Interviewer: The target is glycine cleavage system protein H from Antrihabitans: MATQNWLTVATSTNYFDVPLRISMMPVVAQQIGAVSAVDLPRVGSVVEAGAQCGVVVSAGESTGLYSPVTGRVTIVNDAVSSDPGLAAADPTGAGWLFAVLPSRG

The starting nanobody, numbered sequentially along its chain, is: QVQLVESGGGLVQPGGSLRLSCVDSRSISDYYDRNWYRQAPGKERELVAALSYYGGAYYADSVKGRFTISRDNAKNTVYLQMRDLKPEDTAVYYCNLEDLRDLGYNPWGQGTQVTVSS

In silico complex, binder last:
């Protein structure tokens, strides 16, 4: 599993509220510069906890994104595709990245 | 109410190692990000490492590859394992929690001094 992974689960209630929304950790969002691009997994794909599932570009540098959970991607946030800056500006609100239905089989 | 106690600081030679602990007097729930900050005299407090419940982790560039954040749920403890310590790592280290469901709740510990002397 990667030791450097900026993603977290950002739900409005508890972790049983599926599908789980994945976002950048708020403290990380405060540290990095403006986000100019994100590369997110595709709807229907499977992500594995600790495996690379995307890339973020900030301050001209690319950083791998690693999934916090294992499961199937059910939704990707189109608002972030259109405006990548949301991922850092409002990570737990409008800037969520993708949603995962956790794996049970 | 969450109360945080840091420990494990001390005086160490360059190249040495320390493991800091942050014990939560109450159970830490799933919704807290766990952060380590440090502040050297005359400097602004900086984020050193952060850990989400689900294993997401962040490290500042200055400590990447040398520090590891982890937790032990059975002990309600968050650790910062520091290796290859350098004089510039000298600071008071603080842990804190950030509750993603209650953005106004962000408790801090008292801090533990780390001194790396040549």
């Amino acid at each position: 599993m990667a030791t450097q992974n900026w993603l977290t689960v950002a739900t409005s209630t508890n972790y049983f509220d599926v599908p789980l929304r994945i976002s950048m950790m708020p403290v990380v969002a405060q540290q990095i510069g403006a986000v100019s691009a994100v590369d997110l997994p595709r709807v229907g794909s499977v992500v594995e906890a600790g495996a690379q599932c995307g890339v973020v570009v900030s301050a001209g540098e690319s950083t791998g994104l690693y999934s916090p959970v294992t499961g199937r991607v059910t939704i990707v946030n189109d608002a972030v595709s259109s405006d990548p800056g949301l991922a850092a500006a409002d990570p737990t609100g409008a800037g969520w990245l993708f949603a995962v239905l956790p794996s049970r089989g | 109410q969450v109360q945080l106690v840091e420990s494990g600081g001390g005086l160490v030679q360059p190249g040495g190692s320390l493991r800091l602990s942050c014990v939560d007097s109450r159970s830490i729930s799933d919704y807290y990000d766990r952060n380590w900050y440090r502040q050297a005299p005359g400097k602004e407090r900086e984020l050193v490492a952060a850990l989400s419940y689900y294993g997401g982790a962040y490290y500042a560039d200055s400590v990447k590859g040398r520090f590891t954040i982890s937790r032990d749920n059975a002990k309600n403890t968050v650790y910062l394992q520091m290796r290859d310590l350098k004089p510039e790592d000298t600071a008071v280290y603080y842990c804190n929690l950030e509750d993603l469901r209650d953005l106004g709740y962000n408790p801090w510990g008292q801090g533990t001094q780390v001194t790396v002397s040549s």

Designer: Every structure here, and every gain, loss or lack of change, is a computed estimate rather than a measurement.

Interviewer: What do Ser52→Gln and Gly56→Val do in the binder's CDR2?

Designer: Predicted affinity falls. In the parent, Ser52 rests against target Met25, while Gly56 grazes target Asn5, Leu7 and Met25. The variant has no reliable placement on the target, so its contacts are unknown. Both mutations add bulk near the target surface, and either might crowd it.

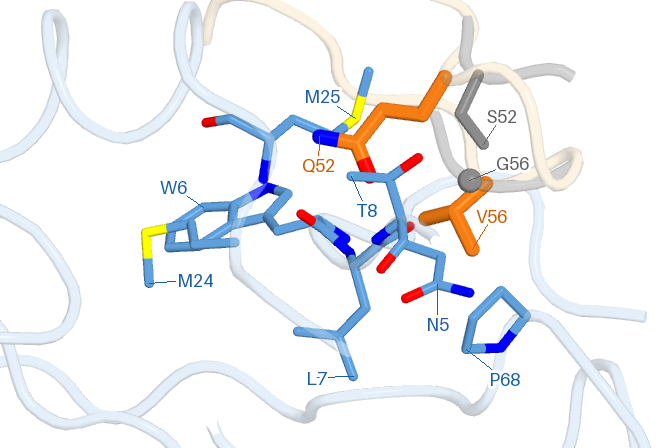
Ser52→Gln and Gly56→Val are overlaid on the parent's pose near target Asn5, Leu7 and Met25, with old side chains gray, new ones orange and target residues blue. Here and below, any dashes link polar atoms that lie close in one sampled model; the discussion ignores those that don't recur across predictions.

Interviewer: How about Tyr54→Thr in CDR2, with Glu98→Trp in CDR3?

Designer: The calculation disfavors them. The parent's Tyr54 lies against target Val9 and Val69, and Glu98 only brushes target Pro26 and Val27. No dependable pose emerges. Threonine may offer those valines too little nonpolar surface, or tryptophan may be too large.

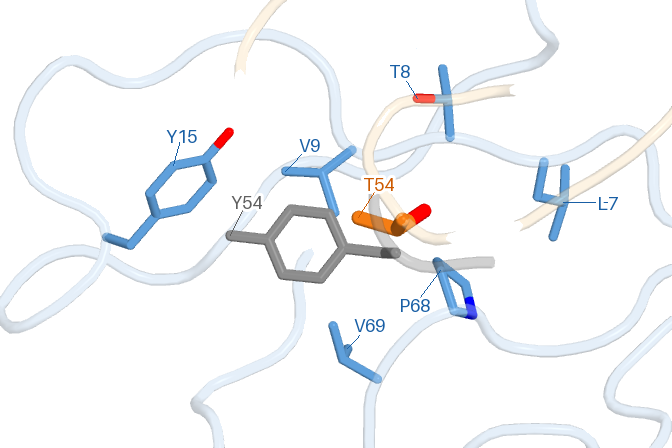
Tyr54→Thr is shown with target Val9, Pro68 and Val69.

Interviewer: And Ala57→Ser with Arg101→Tyr?

Designer: Predicted affinity drops, and the binder's position becomes uncertain. Ala57 in the parent forms a backbone-to-backbone hydrogen bond with target Asn5, which serine could in principle keep. Arg101 in CDR3 only skims target Thr11 and Thr13. These contacts don't explain the loss.

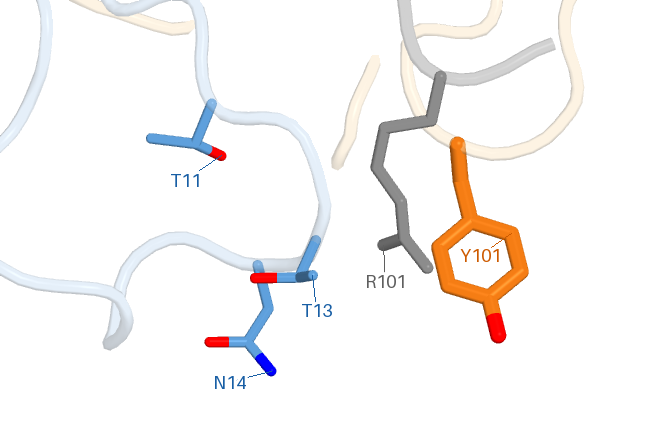
Arg101→Tyr is overlaid on the parent's pose beside target Thr11, Thr13 and Asn14.

Interviewer: What comes of Ala50→Leu and Leu51→Ile in CDR2?

Designer: This variant is disfavored. Both parent residues lightly touch target Met25, and Ala50 also reaches target Val27. Leucine seems chemically suited to those nonpolar neighbors, but the calculation settles on no clear pose. A light contact need not mean there is room to fill.

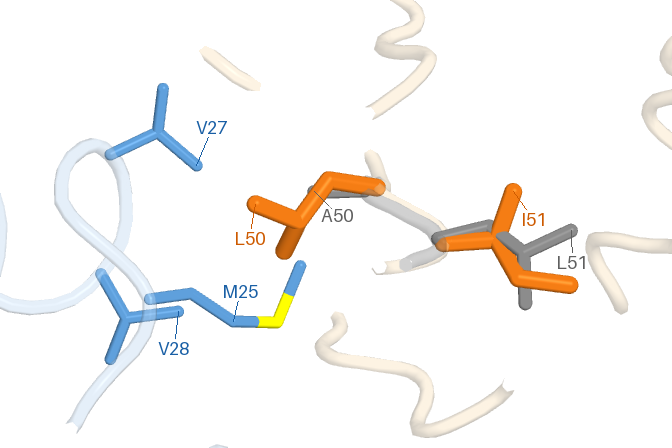
Ala50→Leu and Leu51→Ile are superimposed on the parent's pose by target Met25, Val27 and Val28.

Interviewer: Suppose Leu51→Phe is paired with Asp30→Thr in CDR1?

Designer: Predicted affinity falls with that pair. The parent's Asp30 has no consistent target contact, and Leu51 hardly meets target Met25. The variant cannot be placed with confidence. An effect on the binder's own loop shapes is possible, but the contacts leave the cause open.

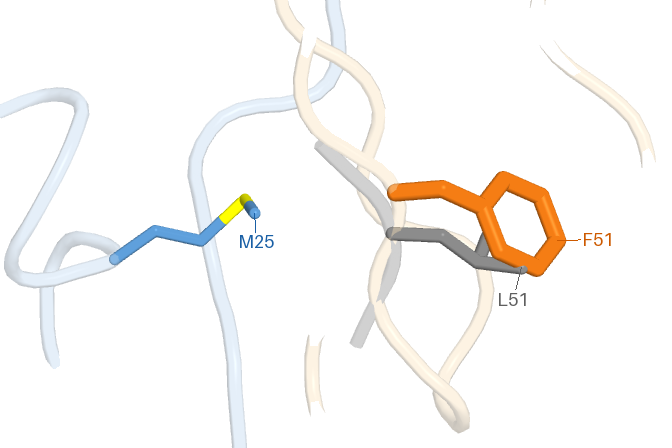
Leu51→Phe appears next to target Met25.

Interviewer: What about Ala50→Leu with Arg101→His?

Designer: The calculation disfavors it and gives no trustworthy complex. In the parent, Ala50 sits at the fringe of target Met25 and Val27, and Arg101 at the fringe of target Thr11 and Thr13. Both positions have now featured in other losses, but neither is changed alone, so neither can take the blame.

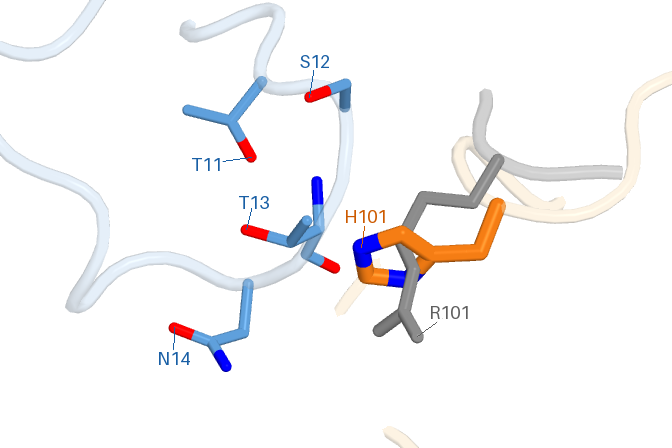
Arg101→His is laid onto the parent's pose near target Thr11, Ser12 and Thr13.

Interviewer: How do Tyr31→Asn in CDR1 and Gly56→Glu fare?

Designer: Predicted affinity declines. The parent's Tyr31 leans on target Tyr15, and asparagine has no ring to offer it. Glutamate puts bulk and charge where glycine skirts target Asn5, Leu7 and Met25. Either could matter, though without a settled pose that is inference.

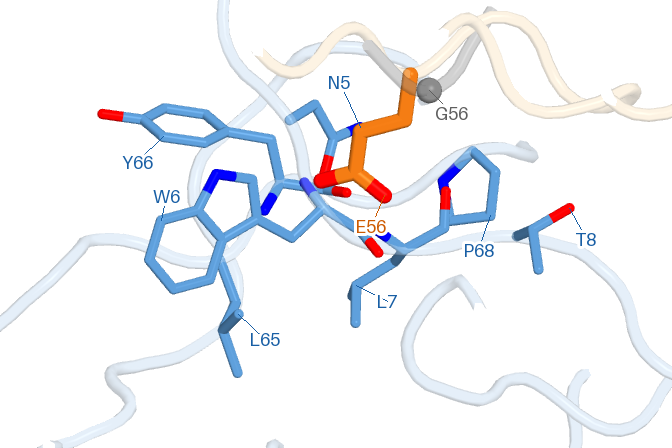
Gly56→Glu is overlaid on the parent's pose alongside target Asn5, Trp6 and Leu7.

Interviewer: What if the side chains stay aromatic, with Tyr31→Trp and Tyr54→Phe?

Designer: They are disfavored. Tryptophan enlarges the ring that meets target Tyr15, and phenylalanine removes the hydroxyl from the one against target Val9 and Val69. The binder's placement is unresolved, so keeping rings at both positions is not enough to preserve the modelled interface.

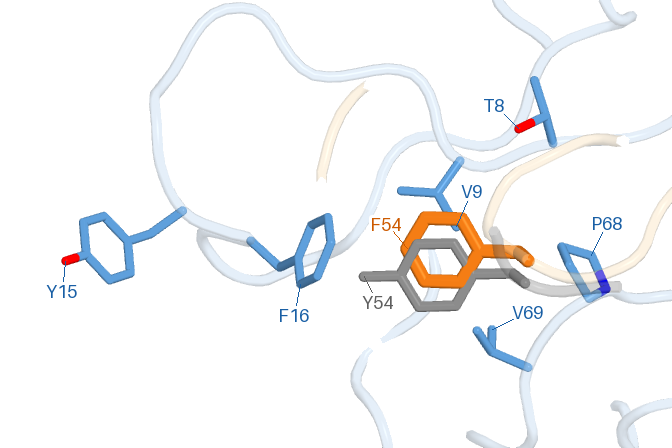
Tyr54→Phe is drawn with target Val9, Tyr15 and Val69.

Interviewer: What happens with Tyr53→Arg and Tyr54→Ile in CDR2?

Designer: Predicted affinity rises sharply, and this variant becomes the parent. Tyr53 has no stable contact, whereas Arg53 hydrogen-bonds to the backbone of target Val9 and Thr11 and lies against Val9. Ile54 keeps target Val9, gives up Val69 and adds Leu7, Thr8 and Pro68.

Arginine's long reach and hydrogen-bond donors suit exposed loop backbone, while isoleucine's compact, nonpolar shape may let CDR2 sit closer. Elsewhere, binder Ser52 gains a hydrogen bond to the backbone of target Leu7, binder Asp33 gains one to target Thr8, and binder Leu100 now meets Thr8 too. The two mutations share the credit.

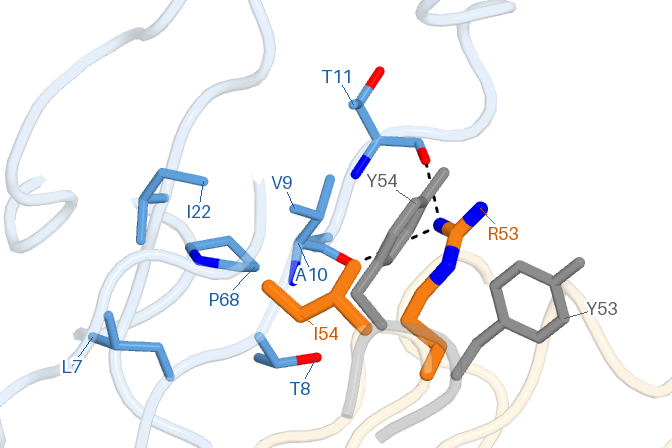
Tyr53→Arg and Tyr54→Ile are shown with target Leu7, Thr8, Val9, Thr11 and Pro68.

Interviewer: From that parent, what do Ala57→Pro and Tyr59→Glu do?

Designer: Predicted affinity falls steeply, with no credible pose. The parent's Ala57 pairs with the backbone of target Asn5, while Tyr59 rests on target Gln4 and hydrogen-bonds to it through the backbone. Proline lacks an amide hydrogen and restricts the chain, so it may disrupt this pairing. Glutamate also removes the ring beside Gln4.

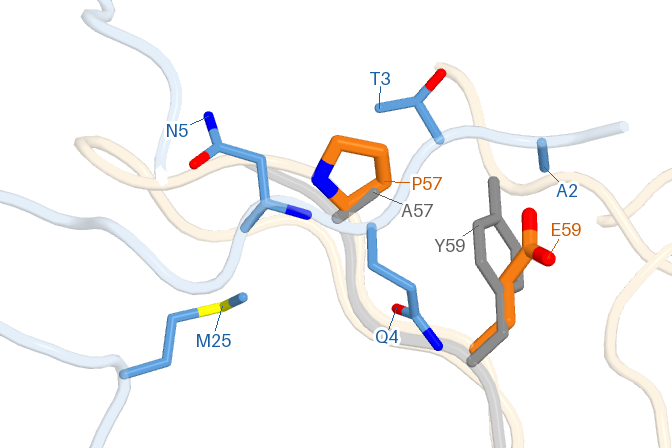
Ala57→Pro and Tyr59→Glu are superimposed on the parent's pose near target Ala2, Gln4 and Asn5.

Interviewer: And Gly56→Arg together with Tyr58→Ser?

Designer: The calculation strongly disfavors them and cannot position the binder reliably. The parent's Tyr58 bridges target Trp6 in a loop and target Val28 and Gln31 in a helix, a span serine is too small to cover. Arginine may also crowd the spot where Gly56 passes target Asn5, Leu7 and Met25.

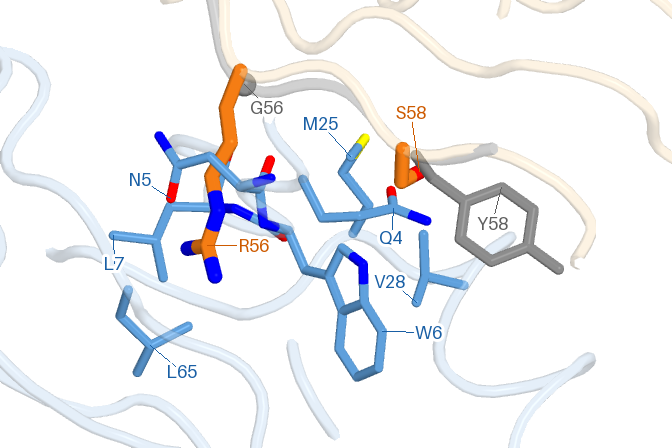
Gly56→Arg and Tyr58→Ser are overlaid on the parent's pose with target Asn5, Trp6, Met25 and Val28.

Interviewer: Where do Tyr59→Asp and, in CDR3, Leu100→Phe lead?

Designer: To a fall in predicted affinity. Asp59 keeps the backbone hydrogen bond to target Gln4 and adds another, but loses tyrosine's packing. Phe100 retains leucine's contacts with target Thr8 and Pro26 but loses Ala10. Binder Ile54 also parts from target Leu7, and binder Lys64 from target Gln4. The extra hydrogen bond apparently cannot offset the lost packing.

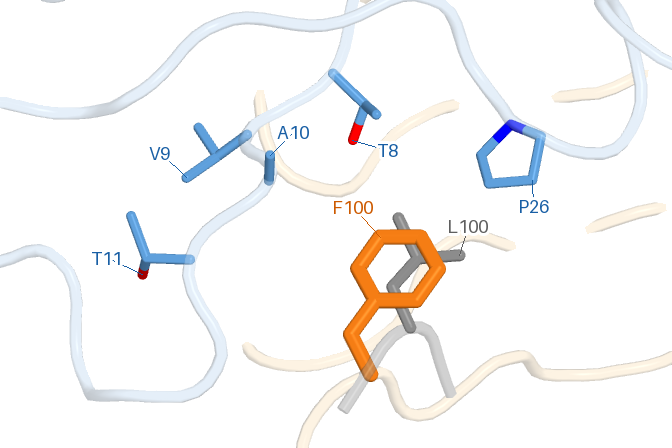
Leu100→Phe is shown among target Thr8, Ala10 and Pro26.

Interviewer: What if Tyr59→Asp comes with Ser52→Trp instead?

Designer: Predicted affinity plunges, and no clear pose remains. The parent's Ser52 fits against target Thr8 and Met25 while hydrogen-bonding to the backbone of Leu7. Tryptophan probably cannot fit there. Aspartate removes the ring beside target Gln4, but the previous variant holds a pose with it, which points suspicion at tryptophan.

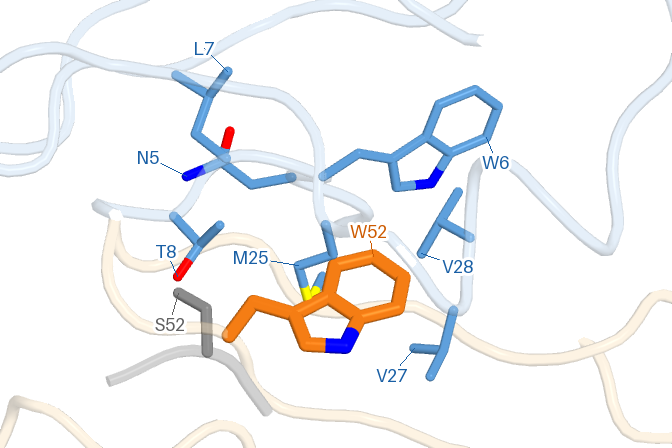
Ser52→Trp is laid onto the parent's pose by target Leu7, Thr8 and Met25.

Interviewer: How are Ser52→Ile and Gly56→Met received?

Designer: They are heavily disfavored, with the complex left uncertain. Isoleucine has no hydroxyl to offer the backbone of target Leu7, and methionine adds a long side chain near target Asn5, Leu7 and Met25. Nonpolar neighbors do not guarantee space, and both binder positions may need to stay small.

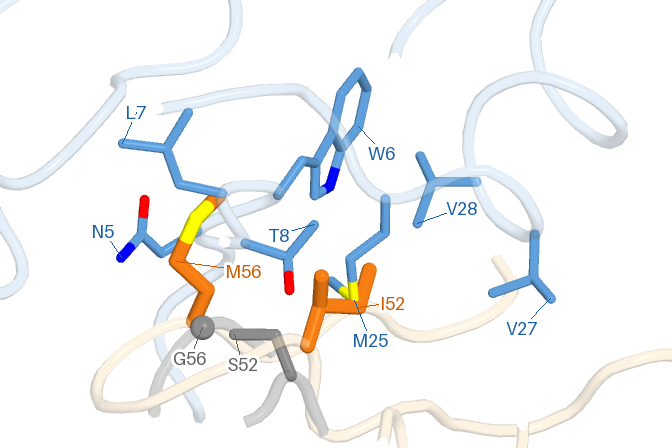
Ser52→Ile and Gly56→Met are overlaid on the parent's pose near target Asn5, Leu7, Thr8 and Met25.

Interviewer: What is the result of Arg53→Tyr with Tyr58→His?

Designer: A large drop in predicted affinity, without a dependable pose. The reversion removes the arginine that bonds to the backbone of target Val9 and Thr11. Histidine is smaller and more polar than tyrosine, so it may cover target Trp6, Val28 and Gln31 less well.

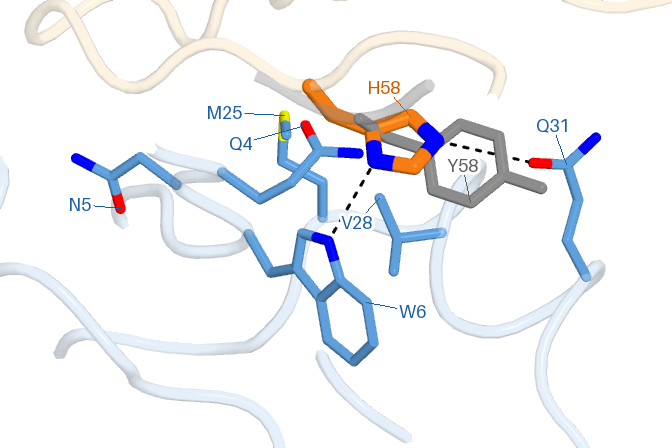
Tyr58→His appears with target Trp6, Val28 and Gln31.

Interviewer: And Arg53→Tyr with Ile54→Ser?

Designer: The calculation disfavors this by a wide margin, and the binder's placement is unclear. Arginine's bonds to target Val9 and Thr11 are again given up, and serine offers little to replace isoleucine against target Leu7, Thr8, Val9 and Pro68. That fits the importance of the pair without separating their roles.

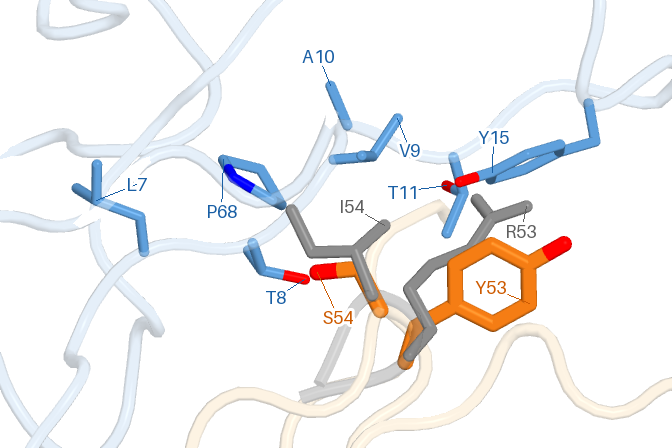
Arg53→Tyr and Ile54→Ser are drawn with target Leu7, Val9, Thr11 and Pro68.

Interviewer: What do Tyr59→Phe and Leu100→Met bring?

Designer: Predicted affinity rises, and both mutations are kept. Phe59 preserves the packing and backbone hydrogen bond with target Gln4 and adds contact with target Ala2, so the hydroxyl seems dispensable. Met100 keeps target Ala10 and Pro26 but lets go of Thr8, while binder Leu103 newly meets target Thr92. Methionine's flexibility may help CDR3 settle, though either mutation could supply the gain.

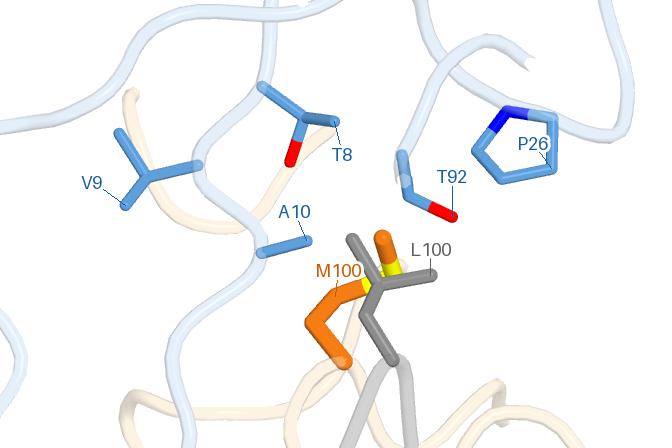
Leu100→Met is shown with target Ala10, Pro26 and Thr92.

Interviewer: Which design is best overall?

Designer: The one carrying Tyr53→Arg, Tyr54→Ile, Tyr59→Phe and Leu100→Met. The calculation favors it far above the start and models its interface with confidence.

Its sequence is: QVQLVESGGGLVQPGGSLRLSCVDSRSISDYYDRNWYRQAPGKERELVAALSRIGGAYFADSVKGRFTISRDNAKNTVYLQMRDLKPEDTAVYYCNLEDMRDLGYNPWGQGTQVTVSS

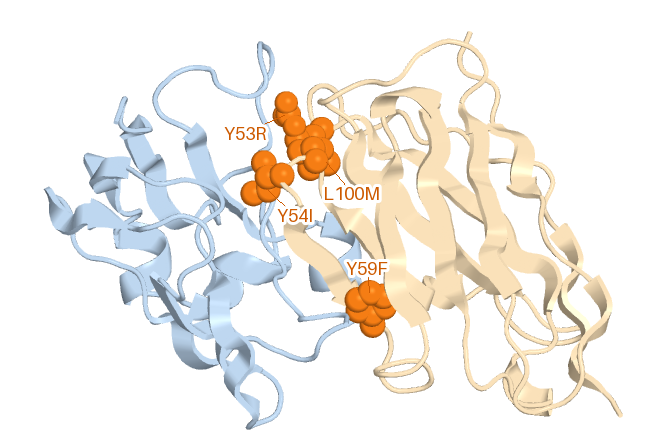
The whole final complex shows the target in pale blue, the binder in pale orange and the side chains that differ from the start as orange spheres.

Interviewer: So what does this target want from a binder?

Designer: The predictions favor a CDR2 that follows the target's N-terminal stretch and bonds to its backbone. That means a small hydrogen-bonding Ser52 at target Leu7, a long donor such as Arg53 at target Val9, and an intact Ala57 backbone at target Asn5. Binder Asp33 adds a hydrogen bond to target Thr8.

Around those bonds they favor well-fitted packing: branched, nonpolar Ile54 against target Leu7 through Val9 and Pro68, aromatic Tyr58 across target Trp6, Val28 and Gln31, and aromatic Phe59 by target Ala2 and Gln4. Binder Asn35 and framework Leu47 cover the target helix at Val27. In CDR3, flexible, nonpolar Met100 meets target Ala10 and Pro26, with Arg101 at target Ser12 and Leu103 at target Thr92.

Since the mutations all come in pairs, the cautions are inferences. The predictions argue against bulk at binder positions 50, 52 and 56, proline at 57, small polar residues at 54, shrinking Tyr58, acidic residues at 59 and giving up Arg53.